# Side-chain preferences of a nanobody modelled against ribonuclease Th1

A glycine just past the end of a helix marks the site examined here on guanyl-specific ribonuclease Th1, a fungal RNA-cleaving enzyme. Lacking a side chain, it leaves the neighbouring backbone accessible to the binder, a 114-residue nanobody (VHH). All structures and binding outcomes described here are computed rather than measured.

Target sequence: DTATCGKVFYSASAVSAASNAACNYVRAGSTAGGSTYPHVYNNYEGFRFKGLSKPFYEFPILSSGKTYTGGSPGADRVVINGQCSIAGIITHTGASGNAFVACGGT

Starting nanobody: QVQLVESGGGLVQAEGSLRLSCLVSGDISSFLFMGWYRQAPGKQREFVARINYFGITKYADSVRGRFTISKDNSKKTLYLQMGSLQPEDTAVYYCRLLHESDYWGQGTQVTVSS

Co-folded model of the target and the binder:
């Protein structure tokens, strides 16, 4: 319910707020501002999402605590599925290139 | 690596009907949305219709009630059924797919004669 991405801590409420925003965009078929977020997350990294089914979508979660509405996405993402279940929190921090690693926490 | 190819455009008389197709080279069983946009000469490209993953549709006010968006996953095709066409509907129509990236087709010309 919480996550730590590199040195950035996210409270359960921050994760919930980001996932709810992502869910609203997914259900509407829209993106935040002029961005391409949310968008399909293919999971080439092979993360285990507790039996959740595709499709998965990634959406920025911001260290500022504000909900993403466009602009720079930063390094961290919440992942939800089509039923708006939280699948995981992932980050480019500590990964090579454009890859992701899972953020810490249970 | 995903390609979108529109077809079905042409010349049609006012009050006529036309069906546009958009063939997708990739899988369309998951996506954020697929949609249709159009651009008339001298005007900005404008939204026409979209369909999200769950089948929920949205239409521009100018086409509501006359156009219907749909998809067929087995044929990897997005459709736009256009009815009660008017000269103001004359434009190049573009297919769009937002998947992991934002993909656009090359466009197909629709010309509605008075």
């Amino acid at each position: 319910d919480t996550a730590t991405c590199g040195k950035v801590f996210y409270s359960a409420s921050a994760v919930s707020a980001a996932s709810n925003a992502a869910c609203n965009y997914v259900r509407a078929g829209s993106t935040a501002g002029g961005s391409t977020y949310p968008h399909v997350y293919n999971n080439y990294e092979g993360f285990r999402f507790k039996g959740l089914s595709k499709p998965f979508y990634e959406f920025p979660i911001l260290s500022s605590g504000k909900t993403y509405t466009g602009g720079s996405p930063g390094a961290d993402r919440v992942v939800i599925n089509g039923q708006c279940s939280i699948a995981g929190i992932i980050t480019h921090t500590g990964a090579s290139g454009n890859a992701f690693v899972a953020c810490g926490g249970t | 690596q995903v390609q979108l190819v529109e077809s079905g455009g042409g010349l049609v008389q006012a009050e006529g009907s036309l069906r546009l197709s958009c063939l997708v080279s990739g899988d369309i069983s998951s996506f954020l949305f697929m949609g249709w946009y159009r651009q008339a000469p001298g005007k900005q490209r404008e939204f026409v219709a979209r369909i999200n993953y769950f089948g929920i549709t949205k239409y521009a006010d100018s086409v509501r009630g006359r156009f219907t968006i749909s998809k067929d996953n087995s044929k990897k095709t997005l459709y736009l059924q256009m009815g009660s066409l008017q000269p103001e509907d004359t434009a190049v129509y573009y297919c769009r797919l937002l998947h992991e990236s934002d993909y656009w087709g090359q466009g197909t010309q629709v010309t509605v004669s008075s």

Residues are numbered sequentially along each chain, without an antibody numbering scheme. In the starting model, the binder's CDR1 lies against target V26, G29, P38, P55 and Y57. CDR2 meets V26 through the glycine, G29, as well as P55 and G82, while CDR3 reaches T36 and V40. Each trial mutates the best design so far, called the template, and is compared with it.

## Trial 1: K58A+H99Y

Binder K58, in CDR2, has no steady target contact. H99, in CDR3, packs against target V40 and shares a backbone-to-backbone hydrogen bond with it. With K58A+H99Y in place, the binder is predicted to bind better, and this variant becomes the template.

Y99 keeps both V40 interactions and adds a hydrogen bond to target N42, plausibly because tyrosine reaches farther than histidine. A58 makes no steady contact, and binder R50 stops packing on target G29. This trial alone cannot divide the credit between the mutations.

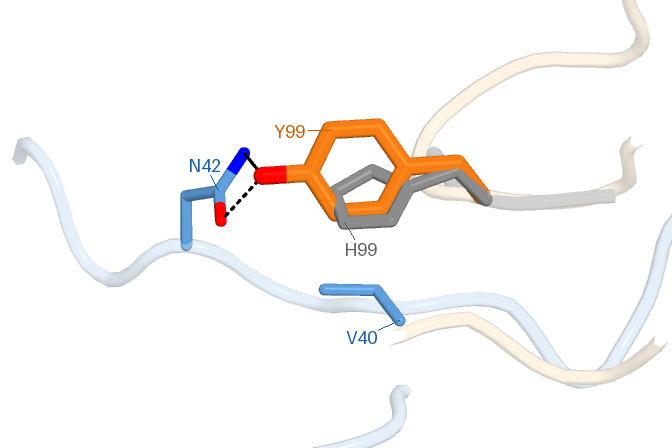
H99Y beside target V40 and N42, with the old side chain in gray, the new one in orange and target residues in blue. Throughout, dashed lines are the polar contacts of just the one model drawn; the discussion ignores those that don't recur across predictions.

## Trial 2: F54I

Binder F54, in CDR2, rests on target G82. The predicted verdict on F54I is a severely impaired binder, and F54 stays.

I54 finds no steady contact. A flat ring can lie closely over a glycine, and the shorter, branched isoleucine probably cannot cover the same surface.

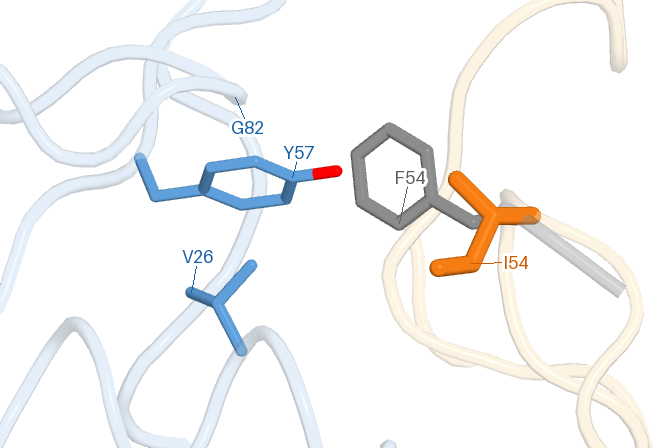
F54I with target V26, Y57 and G82.

## Trial 3: Y99H

Binder Y99 contacts target V40 and N42, and this mutation restores histidine while retaining A58. Y99H is expected to weaken binding, so the template is unchanged.

H99 holds V40 as before, but the N42 bond disappears, and binder L98 loses its packing on target H39. The reversion isolates a contribution from tyrosine, probably through its reach to N42 and its support of the adjacent loop contact.

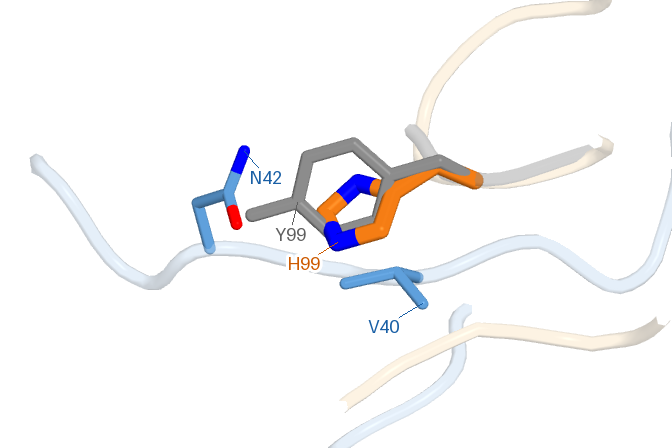
Y99H with target V40 and N42.

## Trial 4: R50Q+Y99D

Binder R50, in CDR2, hydrogen-bonds to the backbone of target A28 and G29, while Y99 engages V40 and N42. The R50Q+Y99D pair sharply compromises predicted affinity and is discarded.

Q50 bonds only to G29. D99 retains the V40 interactions but gives up N42, which bonds to binder E100 instead. Both replacements are shorter and may fit less completely, and either could account for the decline.

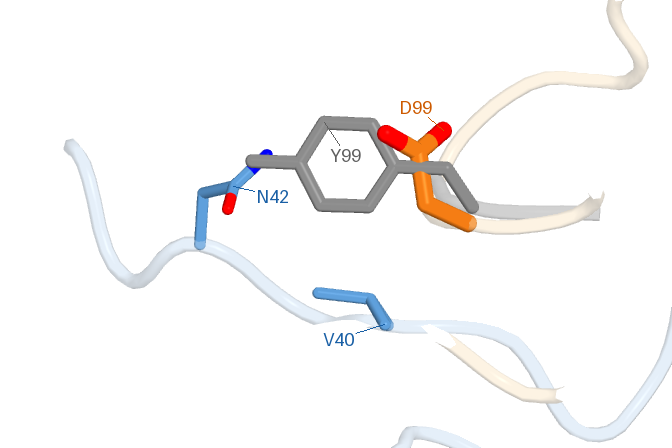
Y99D with target V40 and N42.

## Trial 5: S30L+Y99D

Binder S30, in CDR1, packs against target P55, and Y99 again starts from its V40 and N42 contacts. On the predictions, S30L+Y99D loses heavily to the template, which is retained.

L30 still meets P55, and D99 still holds V40. Binder E100 again takes over N42, and R50 regains packing on target G29. Aspartate at 99 is common to this variant and the previous one, suggesting that it replaces the aromatic ring poorly, although it is not tested alone.

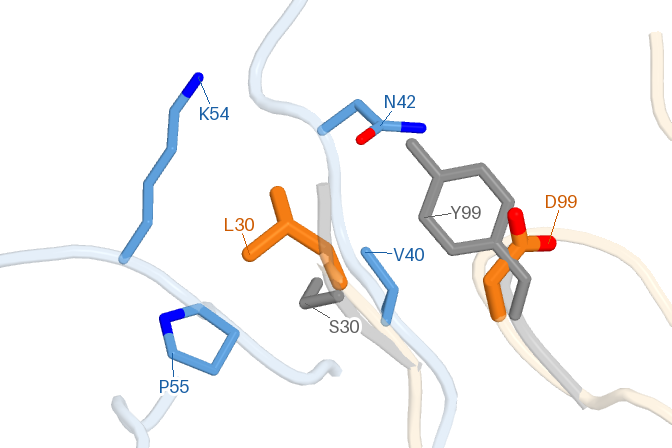
S30L+Y99D with target V40, N42, K54 and P55.

## Trial 6: F31L

Binder F31, in CDR1, makes a backbone hydrogen bond to target Y57. Our model suggests that F31L greatly hinders recognition of the target, and the mutation is dropped.

L31 only grazes target V40, and binder S30 takes up the bond to Y57. Binder L32 and F33 both leave target G29, and R50 loses its bond to A28. New packing of binder N52 on G29 and F54 on R27 apparently does not compensate. The spread of these changes suggests that the phenylalanine ring helps position CDR1.

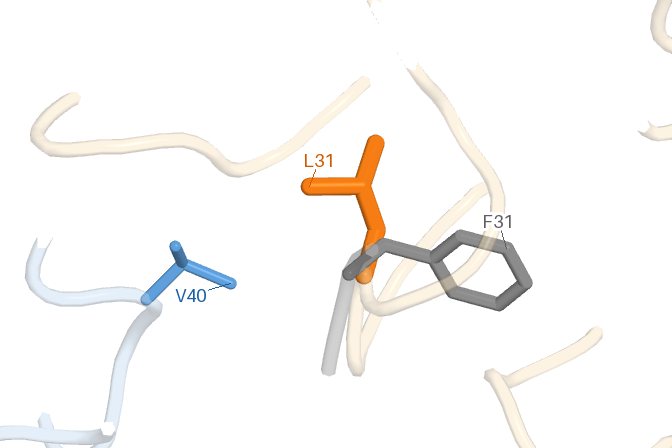
F31L with target V40.

## Trial 7: S30P+F33L

Within CDR1, binder S30 touches target P55 and F33 lies against target G29. With S30P+F33L in place, the binder is predicted to bind far worse, and neither mutation is kept.

The variant has no reliable modelled placement, so new contacts cannot be assigned. Proline may constrain the loop unfavourably, or leucine may cover the glycine less well than a ring does.

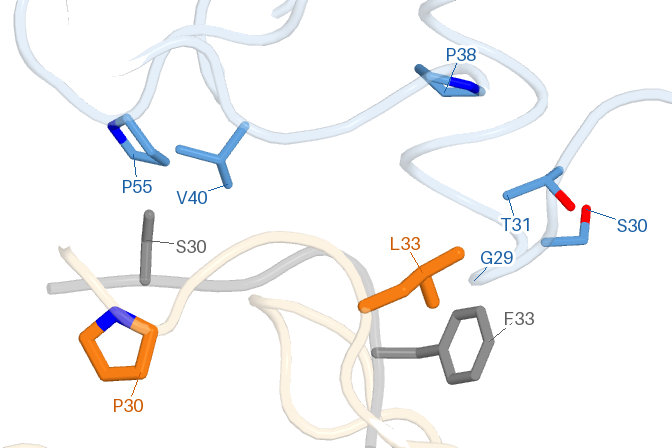
S30P+F33L with target G29, S30, T31, P38, V40 and P55.

## Trial 8: L32N+Y99F

Binder L32, in CDR1, nestles among target V26, G29, P38 and Y57, while Y99 contacts V40 and N42. The computed verdict on L32N+Y99F is a greatly impaired binder, leaving the template as it is.

No dependable binding geometry emerges. Asparagine puts a polar amide into largely nonpolar surroundings, and phenylalanine lacks the hydroxyl that presumably reaches N42. Their separate effects are unresolved.

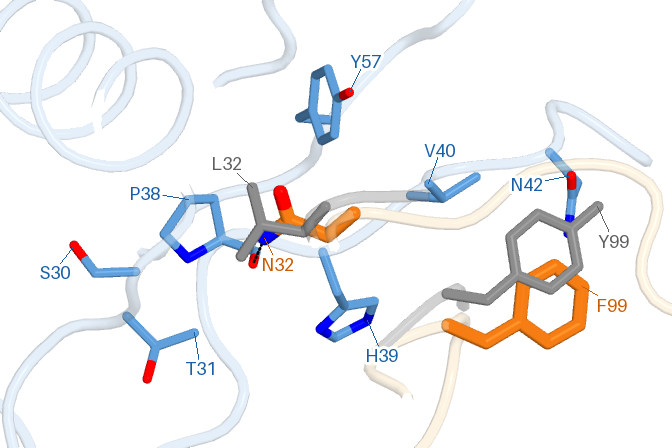
L32N+Y99F with target S30, T31, P38, H39, V40, N42 and Y57.

## Trial 9: L32Y

Here binder L32 is changed alone, within the patch formed by target V26, G29, P38 and Y57. L32Y is expected to weaken binding substantially, and leucine is retained.

The model cannot place this variant with confidence. Tyrosine is longer and more rigid than leucine and may not fit the space between these residues.

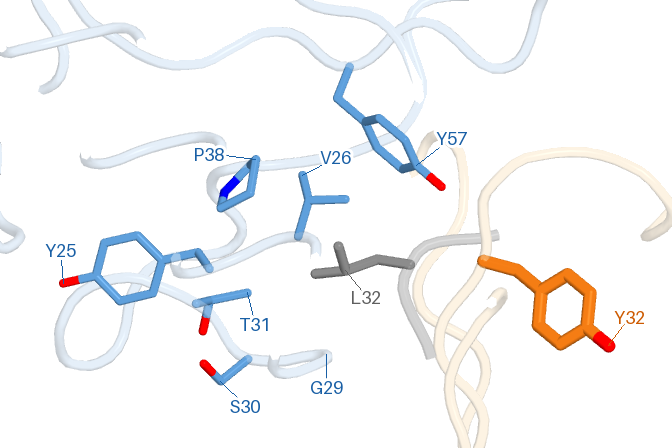
L32Y laid onto the template's pose, with target Y25, V26, G29, S30, T31, P38 and Y57.

## Trial 10: L32V+N52H

Binder L32 occupies the same nonpolar patch, and N52, in CDR2, hydrogen-bonds to the backbone of target R27. The L32V+N52H pair severely reduces predicted affinity and is set aside.

The binding orientation is again uncertain. Valine may underfill the patch, and histidine may crowd the helix end. Together, the variants at 32 are consistent with a need for leucine's size and nonpolar character, although only L32Y isolates the position.

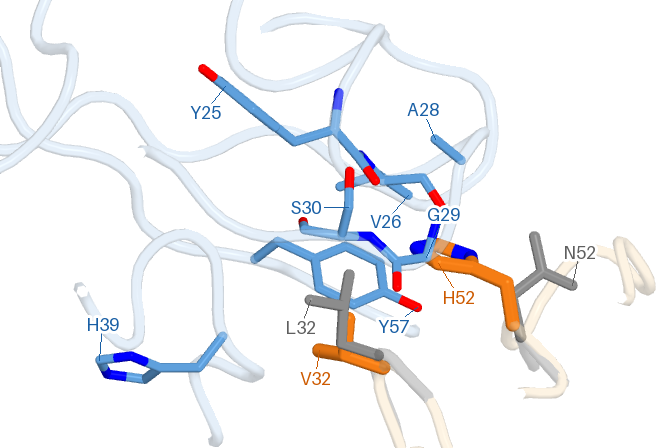
L32V+N52H laid onto the template's pose, with target Y25, V26, A28, G29, S30, H39 and Y57.

## Trial 11: Y53V

Binder Y53, in CDR2, packs against target P55. In the modelled comparison, Y53V loses by a wide margin, so tyrosine remains.

No trustworthy complex is obtained. Aromatic rings often stack favourably on proline, and valine probably offers too little reach and surface to substitute.

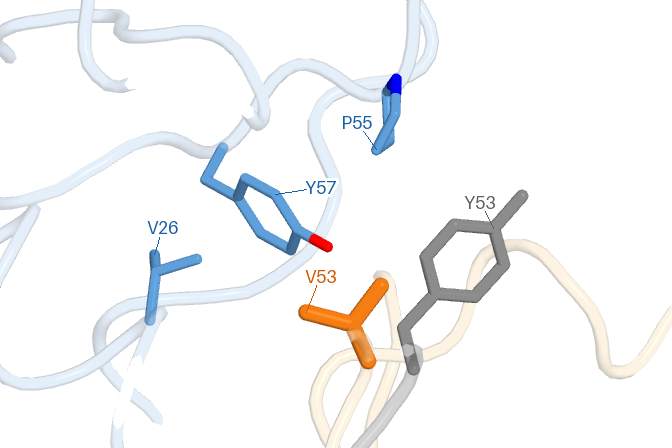
Y53V laid onto the template's pose, with target V26, P55 and Y57.

## Trial 12: F31E

Binder F31 provides the backbone hydrogen bond to target Y57. Our model suggests that F31E strongly hinders recognition, and it is not adopted.

E31 loses that bond and merely brushes target V40 and Y57. Since nonpolar leucine also fares badly here, the missing ring is a likelier common cause than the added charge.

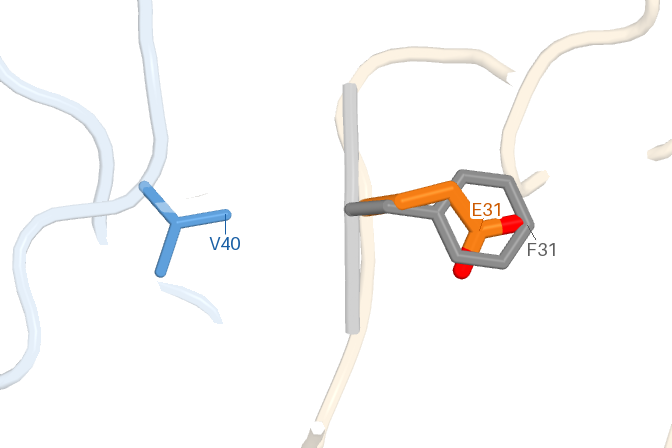
F31E with target V40.

## Trial 13: N52S

Binder N52 hydrogen-bonds to the backbone of target R27 at the helix end. With N52S in place, the binder is predicted to bind better, and the variant becomes the template.

S52 makes only glancing contact with target V26, R27, A28 and G29. The R27 bond is gone, as are binder R50's bond to A28 and Y53's packing on P55. These contacts do not explain the gain, although a smaller side chain may sit more easily against the helix.

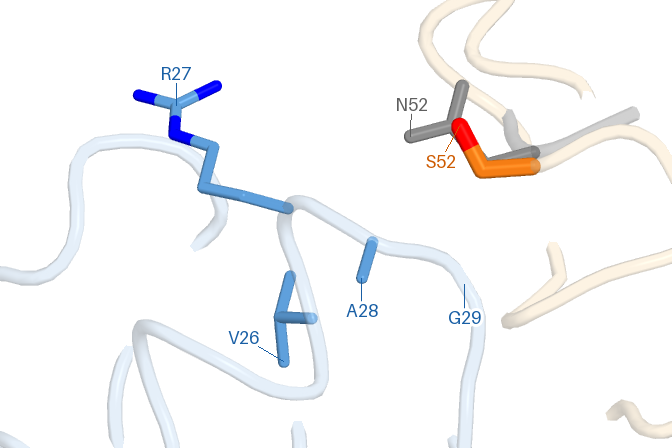
N52S with target V26, R27, A28 and G29.

## Trial 14: F31Y

In the updated template, binder F31 still forms its backbone bond to target Y57. The predicted verdict on F31Y is an impaired binder, and phenylalanine stays.

Y31 preserves the bond, so the contacts leave the decline unexplained. The penalty is milder than those of leucine and glutamate on the earlier template, suggesting that the ring is useful but the added hydroxyl is poorly accommodated.

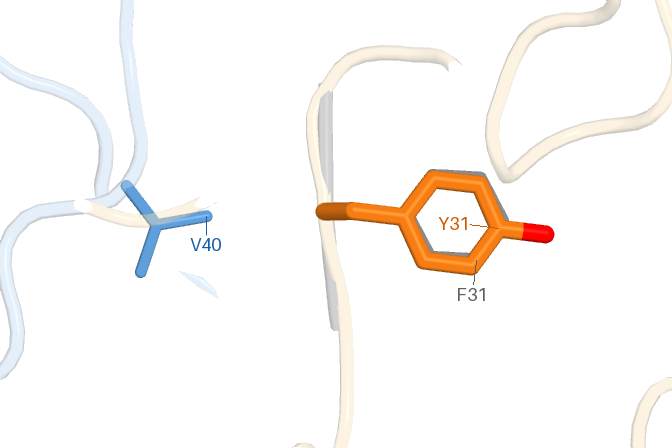
F31Y with target V40.

## Trial 15: S52R

Binder S52 lightly touches the target from V26 to G29. S52R is expected to weaken binding greatly, and the template is unchanged.

The model settles on no credible arrangement. Arginine is probably too bulky here and would bring positive charge near target R27. A size limit would also fit the results with serine, asparagine and histidine.

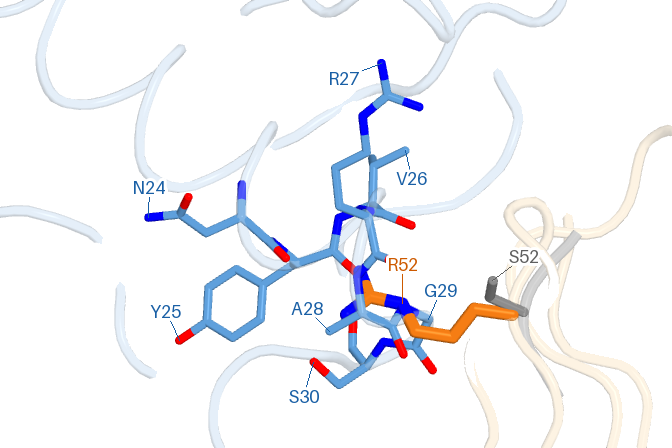
S52R laid onto the template's pose, with target N24 through S30.

## Trial 16: S29D+I56V

Binder S29, in CDR1, has no steady target contact, and I56, in CDR2, skims target R27 and A28. The S29D+I56V pair boosts predicted affinity and is carried forward as the template.

D29 forms a salt bridge with target K54, while V56 keeps the same faint contacts as isoleucine. The new charge pair is the more evident explanation, but neither mutation is tested separately.

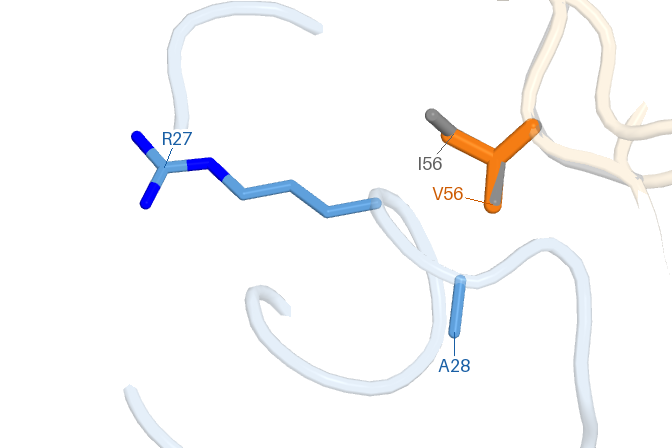
I56V with target R27 and A28.

## Trial 17: R50H

Binder R50 now hydrogen-bonds to the backbone of target G29. On the predictions, R50H loses to the template, and arginine is kept.

H50 makes only marginal contact with G29. The shorter ring probably cannot deliver a hydrogen-bond donor to the backbone as arginine does.

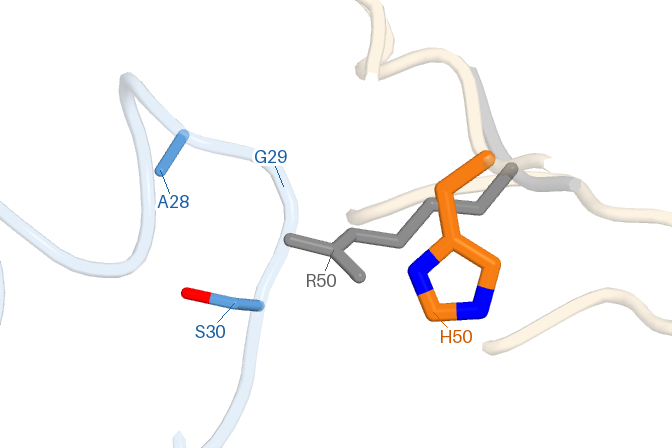
R50H with target A28, G29 and S30.

## Final design and site preferences

The best design is the template from trial 16, carrying S29D+N52S+I56V+K58A+H99Y. It is predicted to bind far better than the starting nanobody, with a confidently modelled interface. In this model, binder Y53 again packs on target P55, and D102 touches target T36.

Final nanobody: QVQLVESGGGLVQAEGSLRLSCLVSGDIDSFLFMGWYRQAPGKQREFVARISYFGVTAYADSVRGRFTISKDNSKKTLYLQMGSLQPEDTAVYYCRLLYESDYWGQGTQVTVSS

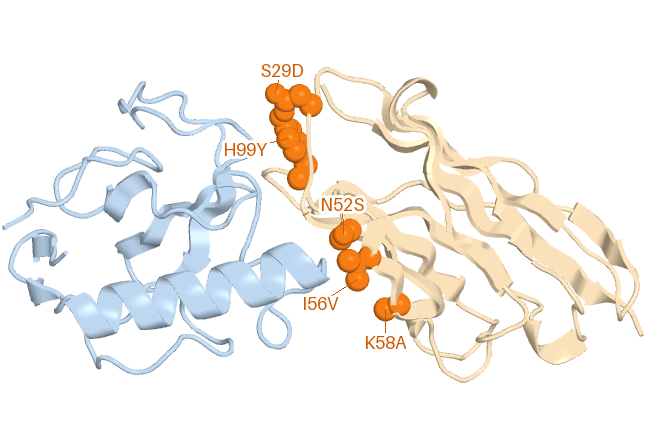
The final complex, with the target in pale blue, the binder in pale orange and side chains that differ from the start as orange spheres.

The predictions favor a nonpolar and aromatic centre. Binder L32 fills the patch of target V26, G29, P38 and Y57, and F31 appears to position CDR1 for its backbone bond to Y57. Rings at binder 53 and 54 cover target P55 and G82. F33 covers G29, though it is changed only alongside another residue.

Around this centre, the predictions favor polar groups with suitable reach: binder R50 for the target G29 backbone, and Y99 for N42 while it holds V40. A small serine is preferred at binder 52. Aspartate at binder 29 complements target K54, although its benefit is seen only together with I56V.

The changes to avoid, on these predictions, are replacing F31 even with tyrosine, exchanging the rings at 53 or 54 for smaller aliphatic groups, shortening the side chains at 50 or 99, and adding bulk at 52. Leucine is best left at 32, where every variant with a replacement is predicted to bind far worse.